Nanobody mutations at a surface of a Hymenobacter carboxypeptidase-like regulatory domain-containing protein

The surface covered by the binder combines strands and loops bearing aromatic and charged side chains with a proline-rich stretch near the end of the chain. It belongs to a carboxypeptidase-like regulatory domain-containing protein from Hymenobacter, and the binder is a 115-residue nanobody. All structures and effects on binding are computed estimates, not measurements.

Target sequence: MSPSMSQMNTFLLLLALVLSLGTAHGQPTRILTGRLLDDRLEVVPRANIYARDTILIGTTDLEGYFKLDVPVTTTTLHFTAIGYEVTTLKLSRECVNLEVLLLLASTHDFMSVRRVNRQEFKRFKHLPQLYQQAYEKGLFKSRAPCASPFFTNWVPRPANR

Starting nanobody: QVQLVESGGGLVQAGGSLRLSCAASGFTILFNKMYWYRQAPGKEREWVAAINVYSGTTEYADSVKGRFTISRDNAKNTVYLQMNSLKPEDTAVYYCYVKREEEYWGQGTQVTVSA

The two are predicted to dock like this:
């Protein structure tokens, strides 16, 4: 009699069950984890996370953490919350810990295009400092994101000049 | 492929109203900030209005605030510009705009406001 043989059979059955559950999704997936903060380095709880087809694939918890199970073909994610600009990430194969900033929504009443762009450019120029501060405070695990966001916050210059 | 198609422009008397539409294809407007710009002859293209489509938050240039309203219909993937109390100074080609990885402009729609 051998308990190791019984434990082996149980382990193989559990492993087979896990593999069967993985194939129920119809295509290969991968796990992405991370944390969402705003541009004041405050957590953003209950934010919605969408994949390319506008499919809600996850939310952030009360501490801003998330865990996503996404098809390997997924190339973009959208992080959304009321009062914030949308942050869109372009995914890479190597980047699995996503440390993400949402920018507070801004208003630009009575401002020229040039003034708006100057203010939004300042916000963009400060992002590396925010990541560094988040790292120094132990809020992020890395000094810089491995997946860079698209920034849509500034008003474009006229194309016809 | 991203496309923006404006419609609804035309000739109107001062004090009148027009509603512009910008139909988007090749992407969902939901996750984007959408803009209206305009360009009068001999002038630089200027910003008119913006909407954060997800939140519904709107912004307006000072010259149109209180007269123009930007809105959206997510089901139709379309942004609108309701223009009321039109003035001759509002005469311009109106453009829909979005910035994603690249900038995308529509072809524009002419609005002419006669005195």
């Amino acid at each position: 009699m051998s308990p190791s043989m019984s434990q082996m059979n149980t382990f193989l059955l559990l492993l087979a069950l896990v593999l069967s559950l993985g194939t129920a999704h119809g295509q290969p997936t991968r796990i992405l984890t991370g944390r969402l903060l705003d541009d004041r380095l405050e957590v953003v709880p209950r934010a919605n996370i969408y994949a390319r087809d506008t499919i809600l694939i996850g939310t952030t918890d009360l501490e801003g953490y998330f865990k996503l199970d996404v098809p390997v073909t997924t190339t973009t994610l959208h992080f959304t919350a009321i009062g914030y600009e949308v942050t869109t990430l372009k995914l890479s194969r190597e980047c699995v810990n996503l440390e993400v900033l949402l920018l507070l929504a801004s208003t630009h009443d009575f401002m020229s295009v040039r003034r708006v762009n100057r203010q939004e450019f300042k916000r963009f120029k400060h992002l590396p400092q925010l990541y560094q501060q988040a790292y120094e405070k132990g809020l992020f695990k890395s000094r810089a994101p491995c997946a860079s966001p698209f920034f849509t916050n500034w008003v474009p210059r006229p194309a016809n000049r | 492929q991203v496309q923006l198609v404006e419609s609804g422009g035309g000739l109107v008397q001062a004090g009148g109203s027009l509603r512009l539409s910008c139909a988007a294809s090749g992407f969902t407007i939901l996750f984007n900030k959408m803009y209206w710009y305009r360009q009068a002859p001999g002038k630089e293209r200027e910003w008119v209005a913006a909407i954060n489509v997800y939140s519904g938050t709107t912004e307006y240039a000072d010259s149109v605030k209180g007269r123009f309203t930007i809105s959206r219909d997510n089901a139709k993937n379309t942004v609108y510009l309701q223009m009321n109390s039109l003035k001759p100074e509002d005469t311009a080609v109106y453009y829909c705009y979005v910035k994603r990885e690249e900038e995308y402009w529509g072809q524009g729609t002419q609005v002419t406001v006669s005195a």

Numbering is sequential along each chain and follows no antibody scheme. Each trial mutates the baseline, the best design so far, which is initially the starting nanobody.

Trial 1 makes E101R in CDR3, where the glutamate forms a salt bridge with target K90 and lies against target F150. The variant is predicted to bind less tightly than the baseline. It cannot be placed reliably on the target, but reversing the charge beside a lysine plausibly turns attraction into repulsion.

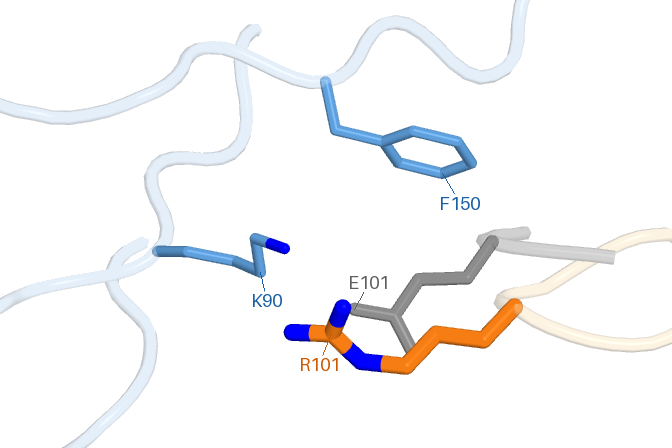
E101R beside target K90 and F150, with the old side chain gray, the new one orange and target residues blue. Dashes in these pictures mark polar contacts in a single prediction; the text follows the consensus of the predictions, so the two can differ.

Trial 2 makes K33L in CDR1, replacing a lysine paired with target E85. The model says this greatly weakens the interface. No dependable binding geometry emerges, perhaps because leucine offers neither charge nor side-chain hydrogen bonds to a partly polar site.

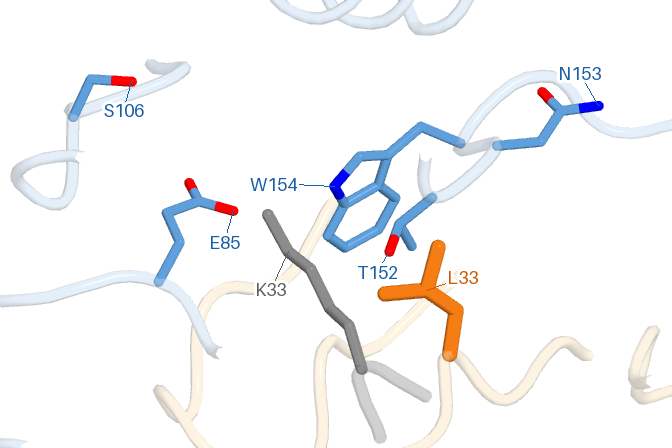
K33L with target E85, S106, T152, N153 and W154.

Trial 3 combines Y54V/E101Y. In CDR2, Y54 hydrogen-bonds to target N48 and T80 and rests on target Y50 and T80, while E101 pairs with target K90. In the prediction, this binder falls far short of the baseline. Its placement is uncertain, and the lost ring, the lost charge or both could be responsible.

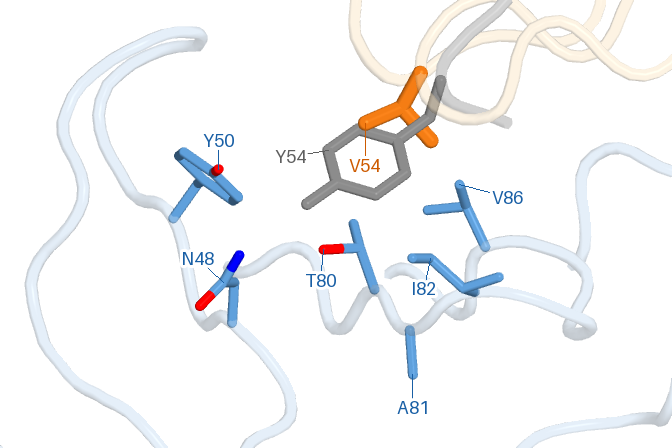
Y54V with target residues including N48, Y50 and T80.

Trial 4 changes the same tyrosine alone, as Y54I. Given this mutation, the binder is expected to bind worse. The new contacts cannot be read with confidence, but a branched aliphatic side chain apparently does not substitute for the flat ring and its hydroxyl.

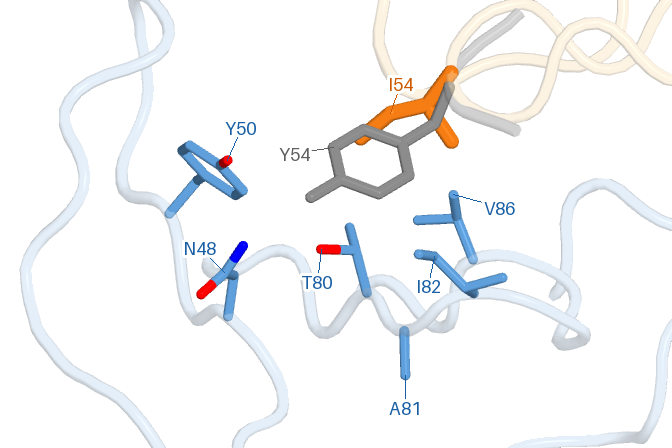
Y54I with target N48, Y50, T80, A81, I82 and V86.

Trial 5 makes T28I/Y54F, altering a CDR1 threonine that touches target T54 and removing the hydrogen-bonding hydroxyl of binder Y54. The variant is predicted to bind far less avidly than the baseline. It has no reliable placement. The hydroxyl may matter, although its loss cannot be separated from the change at position 28.

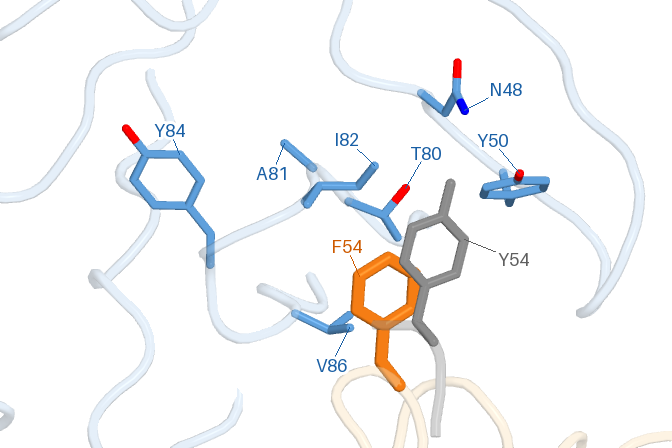
Y54F with target residues including N48, Y50, T80 and Y84.

Trial 6 makes Y35R in CDR1, where the tyrosine only grazes target N153, W154 and V155. One would expect this variant to bind about as tightly as the baseline, and it is not kept. Arginine brushes target N153 and V155, the binder shifts, and its K33 loses the salt bridge to target E85. Position 35 seems to contribute little in this arrangement.

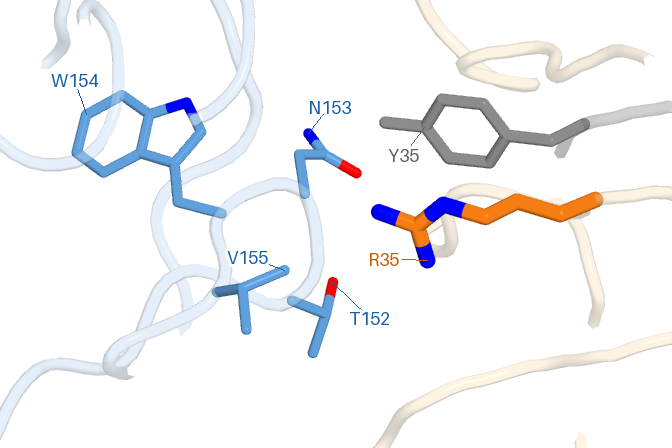
Y35R with target T152, N153, W154 and V155.

Trial 7 makes Y97V in CDR3, replacing a ring that lies against target P156. By prediction, the variant should bind about as well as the baseline, which stays in place. Valine makes no lasting contact, and the binder moves, losing the salt bridges from its K33 and E101. In possible compensation, binder Y35 hydrogen-bonds to the backbone of target N153 and binder W47 covers target P156.

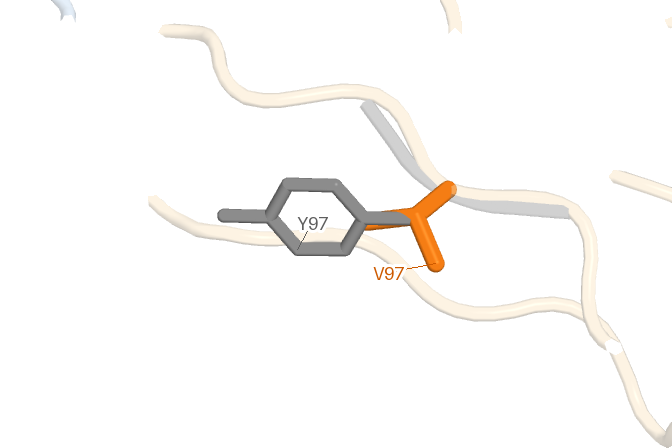
Y97V, with the old binder laid onto the new pose and no target residue near enough to draw.

Trial 8 combines F31Q/E101Y. In CDR1, F31 sits against target Y50, H78, T80 and V86, while E101 meets target K90 and F150. The model says the pair weakens the interface severely. No trustworthy complex results. Losing aromatic packing along with a salt bridge is a plausible cause, but the share of each is unknown.

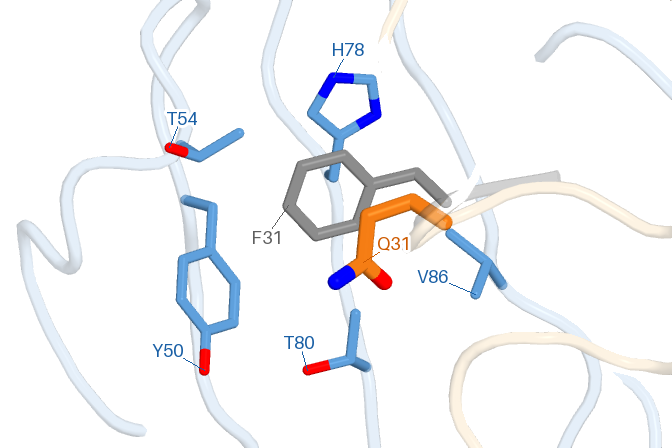
F31Q laid onto the earlier design's pose, with target Y50, T54, H78, T80 and V86.

Trial 9 makes F31L alone on that same patch. The binder is computed to perform like the baseline, and the mutation is not carried forward. Leucine contacts target Y50, D53 and H78, suggesting that a smaller hydrophobic group can serve. Elsewhere, binder Y54 reaches target A81 and binder R100 pairs with target D53, while the salt bridge to target K90 disappears.

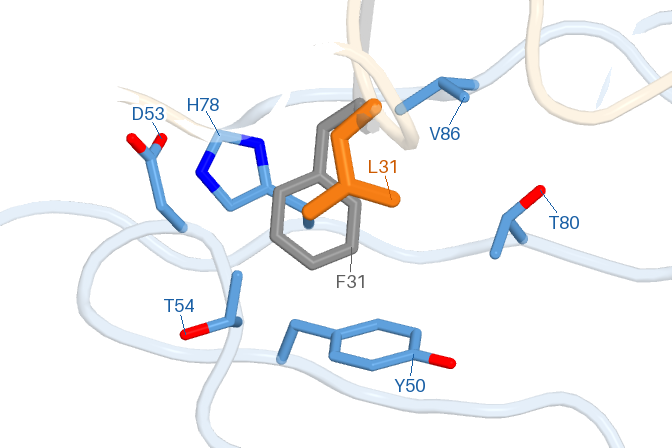
F31L with target Y50, D53, T54, H78, T80 and V86.

Trial 10 makes N52K in CDR2, where the asparagine hydrogen-bonds to target E85. With this mutation the binder is expected to bind far better, and it becomes the baseline. The lysine forms salt bridges with target E85 and E120 and lies along target W154. The binder shifts, its K33 trading target E85 for hydrogen bonds to target T152, and its A50 meeting target W154. Lysine probably suits the site because its charged tip reaches the acids while its hydrocarbon stem covers the tryptophan.

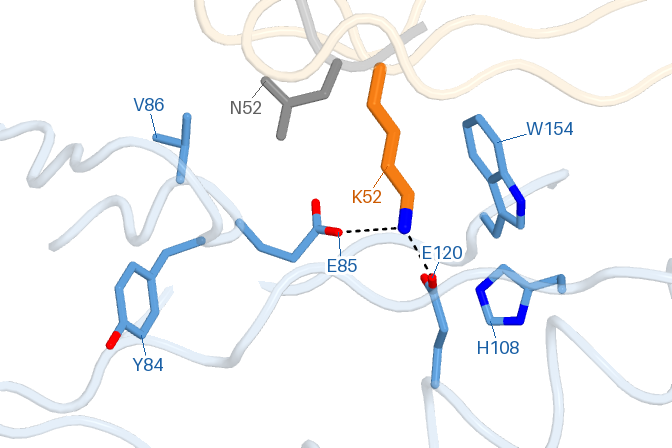
N52K with target residues including E85, H108, E120 and W154.

Trial 11 adds F31T/Y54H. In this baseline, F31 contacts target Y50, D53, T54, H78, T80 and V86, and Y54 contacts target T80, A81 and V86. The variant is predicted to bind less avidly than the baseline. Histidine keeps the tyrosine's partners and hydrogen-bonds to the backbone of target A81, whereas threonine retains only target Y50 and H78. Binder L30 gains contact with target Y50, but binder R100 nears the like-charged target R52, and binder T28, E44 and E103 lose contacts. Reduced packing at position 31 may contribute, though neither mutation is isolated.

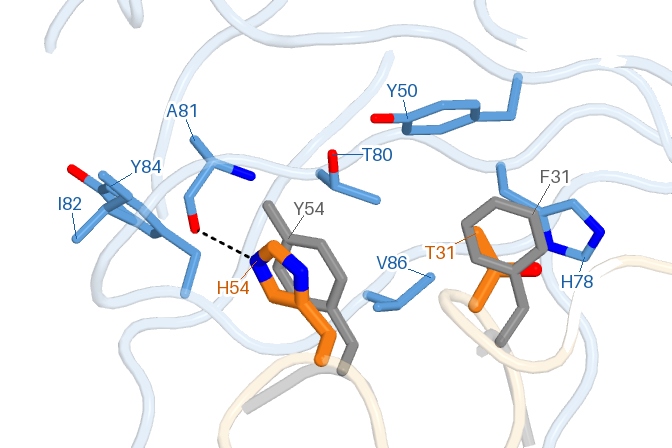
F31T/Y54H with target residues including Y50, H78, T80 and A81.

Trial 12 makes Y35E/I51Y. Binder Y35 now hydrogen-bonds to the backbone of target W154 and leans on W154 and P156, while I51 in CDR2 scarcely reaches W154. One would expect much weaker binding than with the baseline. The resulting geometry is unreliable. A carboxylate may fit poorly against these rings, or the bulkier residue at 51 may disturb CDR2.

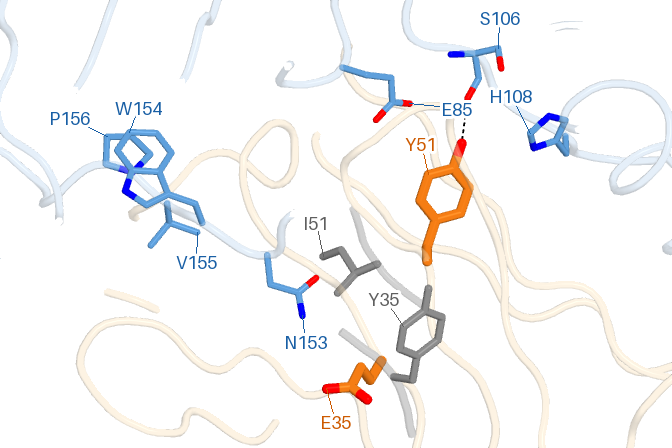
Y35E/I51Y with target residues including E85, W154 and P156.

Trial 13 makes E59D/E102D, shortening E59 in CDR2, which touches target W154, and E102 in CDR3, which has no persistent partner. In the prediction, this binder outperforms the baseline and replaces it. D59 still touches the tryptophan, D102 remains unengaged, and binder K52 gains a hydrogen bond to target H108. The direct contacts of the mutated residues do not explain the gain, and neither can be credited alone.

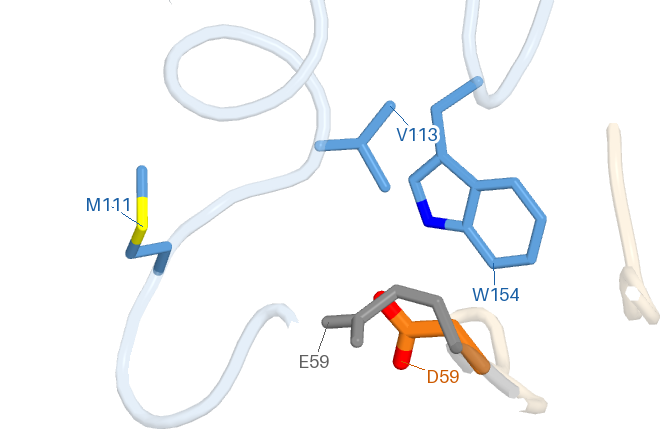
E59D with target M111, V113 and W154.

Trial 14 makes L30Y/R100N. L30 in CDR1 has only marginal contact with target T54, as does R100 in CDR3 with target T152. Given both mutations, the binder is expected to bind better, and both are carried forward. Y30 settles against target T54 and N100 against target F150. Firmer packing at either position, or both, could account for the result.

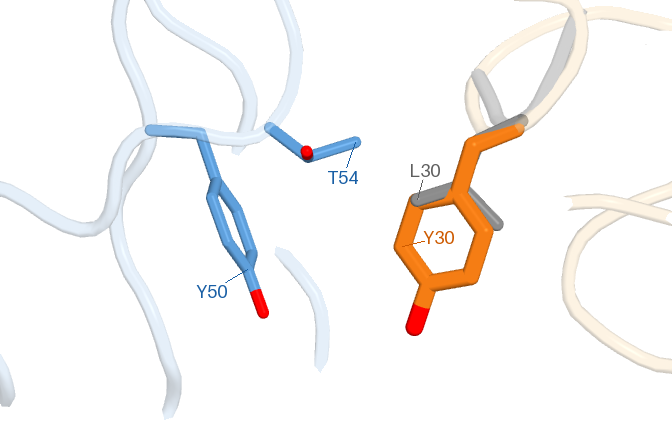
L30Y with target Y50 and T54.

Trial 15 makes T28S, where the threonine rests on target D53 and T54. The variant is predicted to bind about as well as the baseline, which is retained. Serine only skims target T54, so the packing supplied by threonine's methyl group appears dispensable.

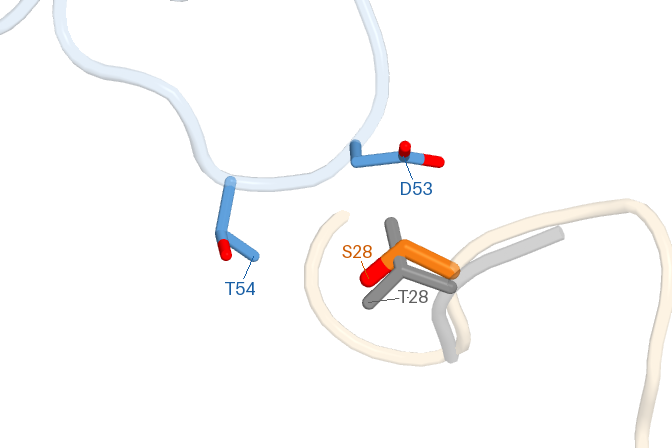
T28S with target D53 and T54.

The best design overall carries L30Y/N52K/E59D/R100N/E102D. Its interface is modelled with confidence, and it is predicted to bind far better than the starting nanobody.

Final sequence: QVQLVESGGGLVQAGGSLRLSCAASGFTIYFNKMYWYRQAPGKEREWVAAIKVYSGTTDYADSVKGRFTISRDNAKNTVYLQMNSLKPEDTAVYYCYVKNEDEYWGQGTQVTVSA

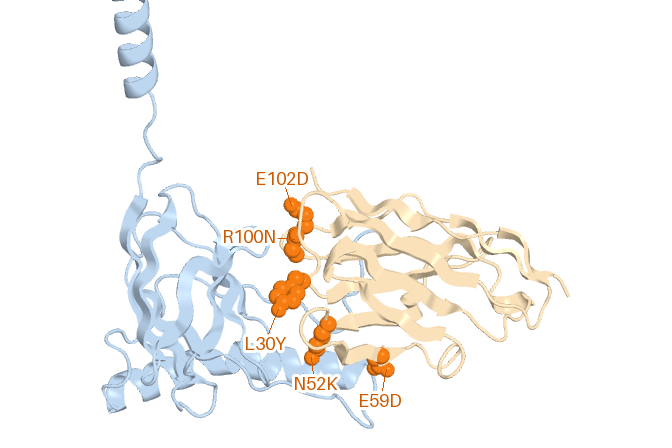
The final complex, with the target pale blue, the binder pale orange and side chains that differ from the start as orange spheres.

The predictions favor a binder that engages target E85 while surrounding target W154. The clearest preference is for lysine at binder position 52, which does both. Binder K33 and Y35 add hydrogen bonds to the target backbone from T152 to W154, and binder A50 and D59 sit against the tryptophan. Further along, the binder's aromatic Y37, Y97 and W105 cover the target stretch from P156 to P158, although Y97 is replaceable in the starting design.

On the patch around target Y50, H78 and T80, the predictions favor a hydrophobic side chain at binder position 31 and tyrosine at 54. They also favor glutamate at 101, opposite target K90, and support E59D/E102D and L30Y/R100N as pairs. Changes to avoid are leucine at 33, isoleucine at 54 and arginine at 101. Polar replacements at 31, other substitutes for Y54, and T28I, Y35E, I51Y and E101Y also warrant caution, though the evidence against them comes only from combined mutations.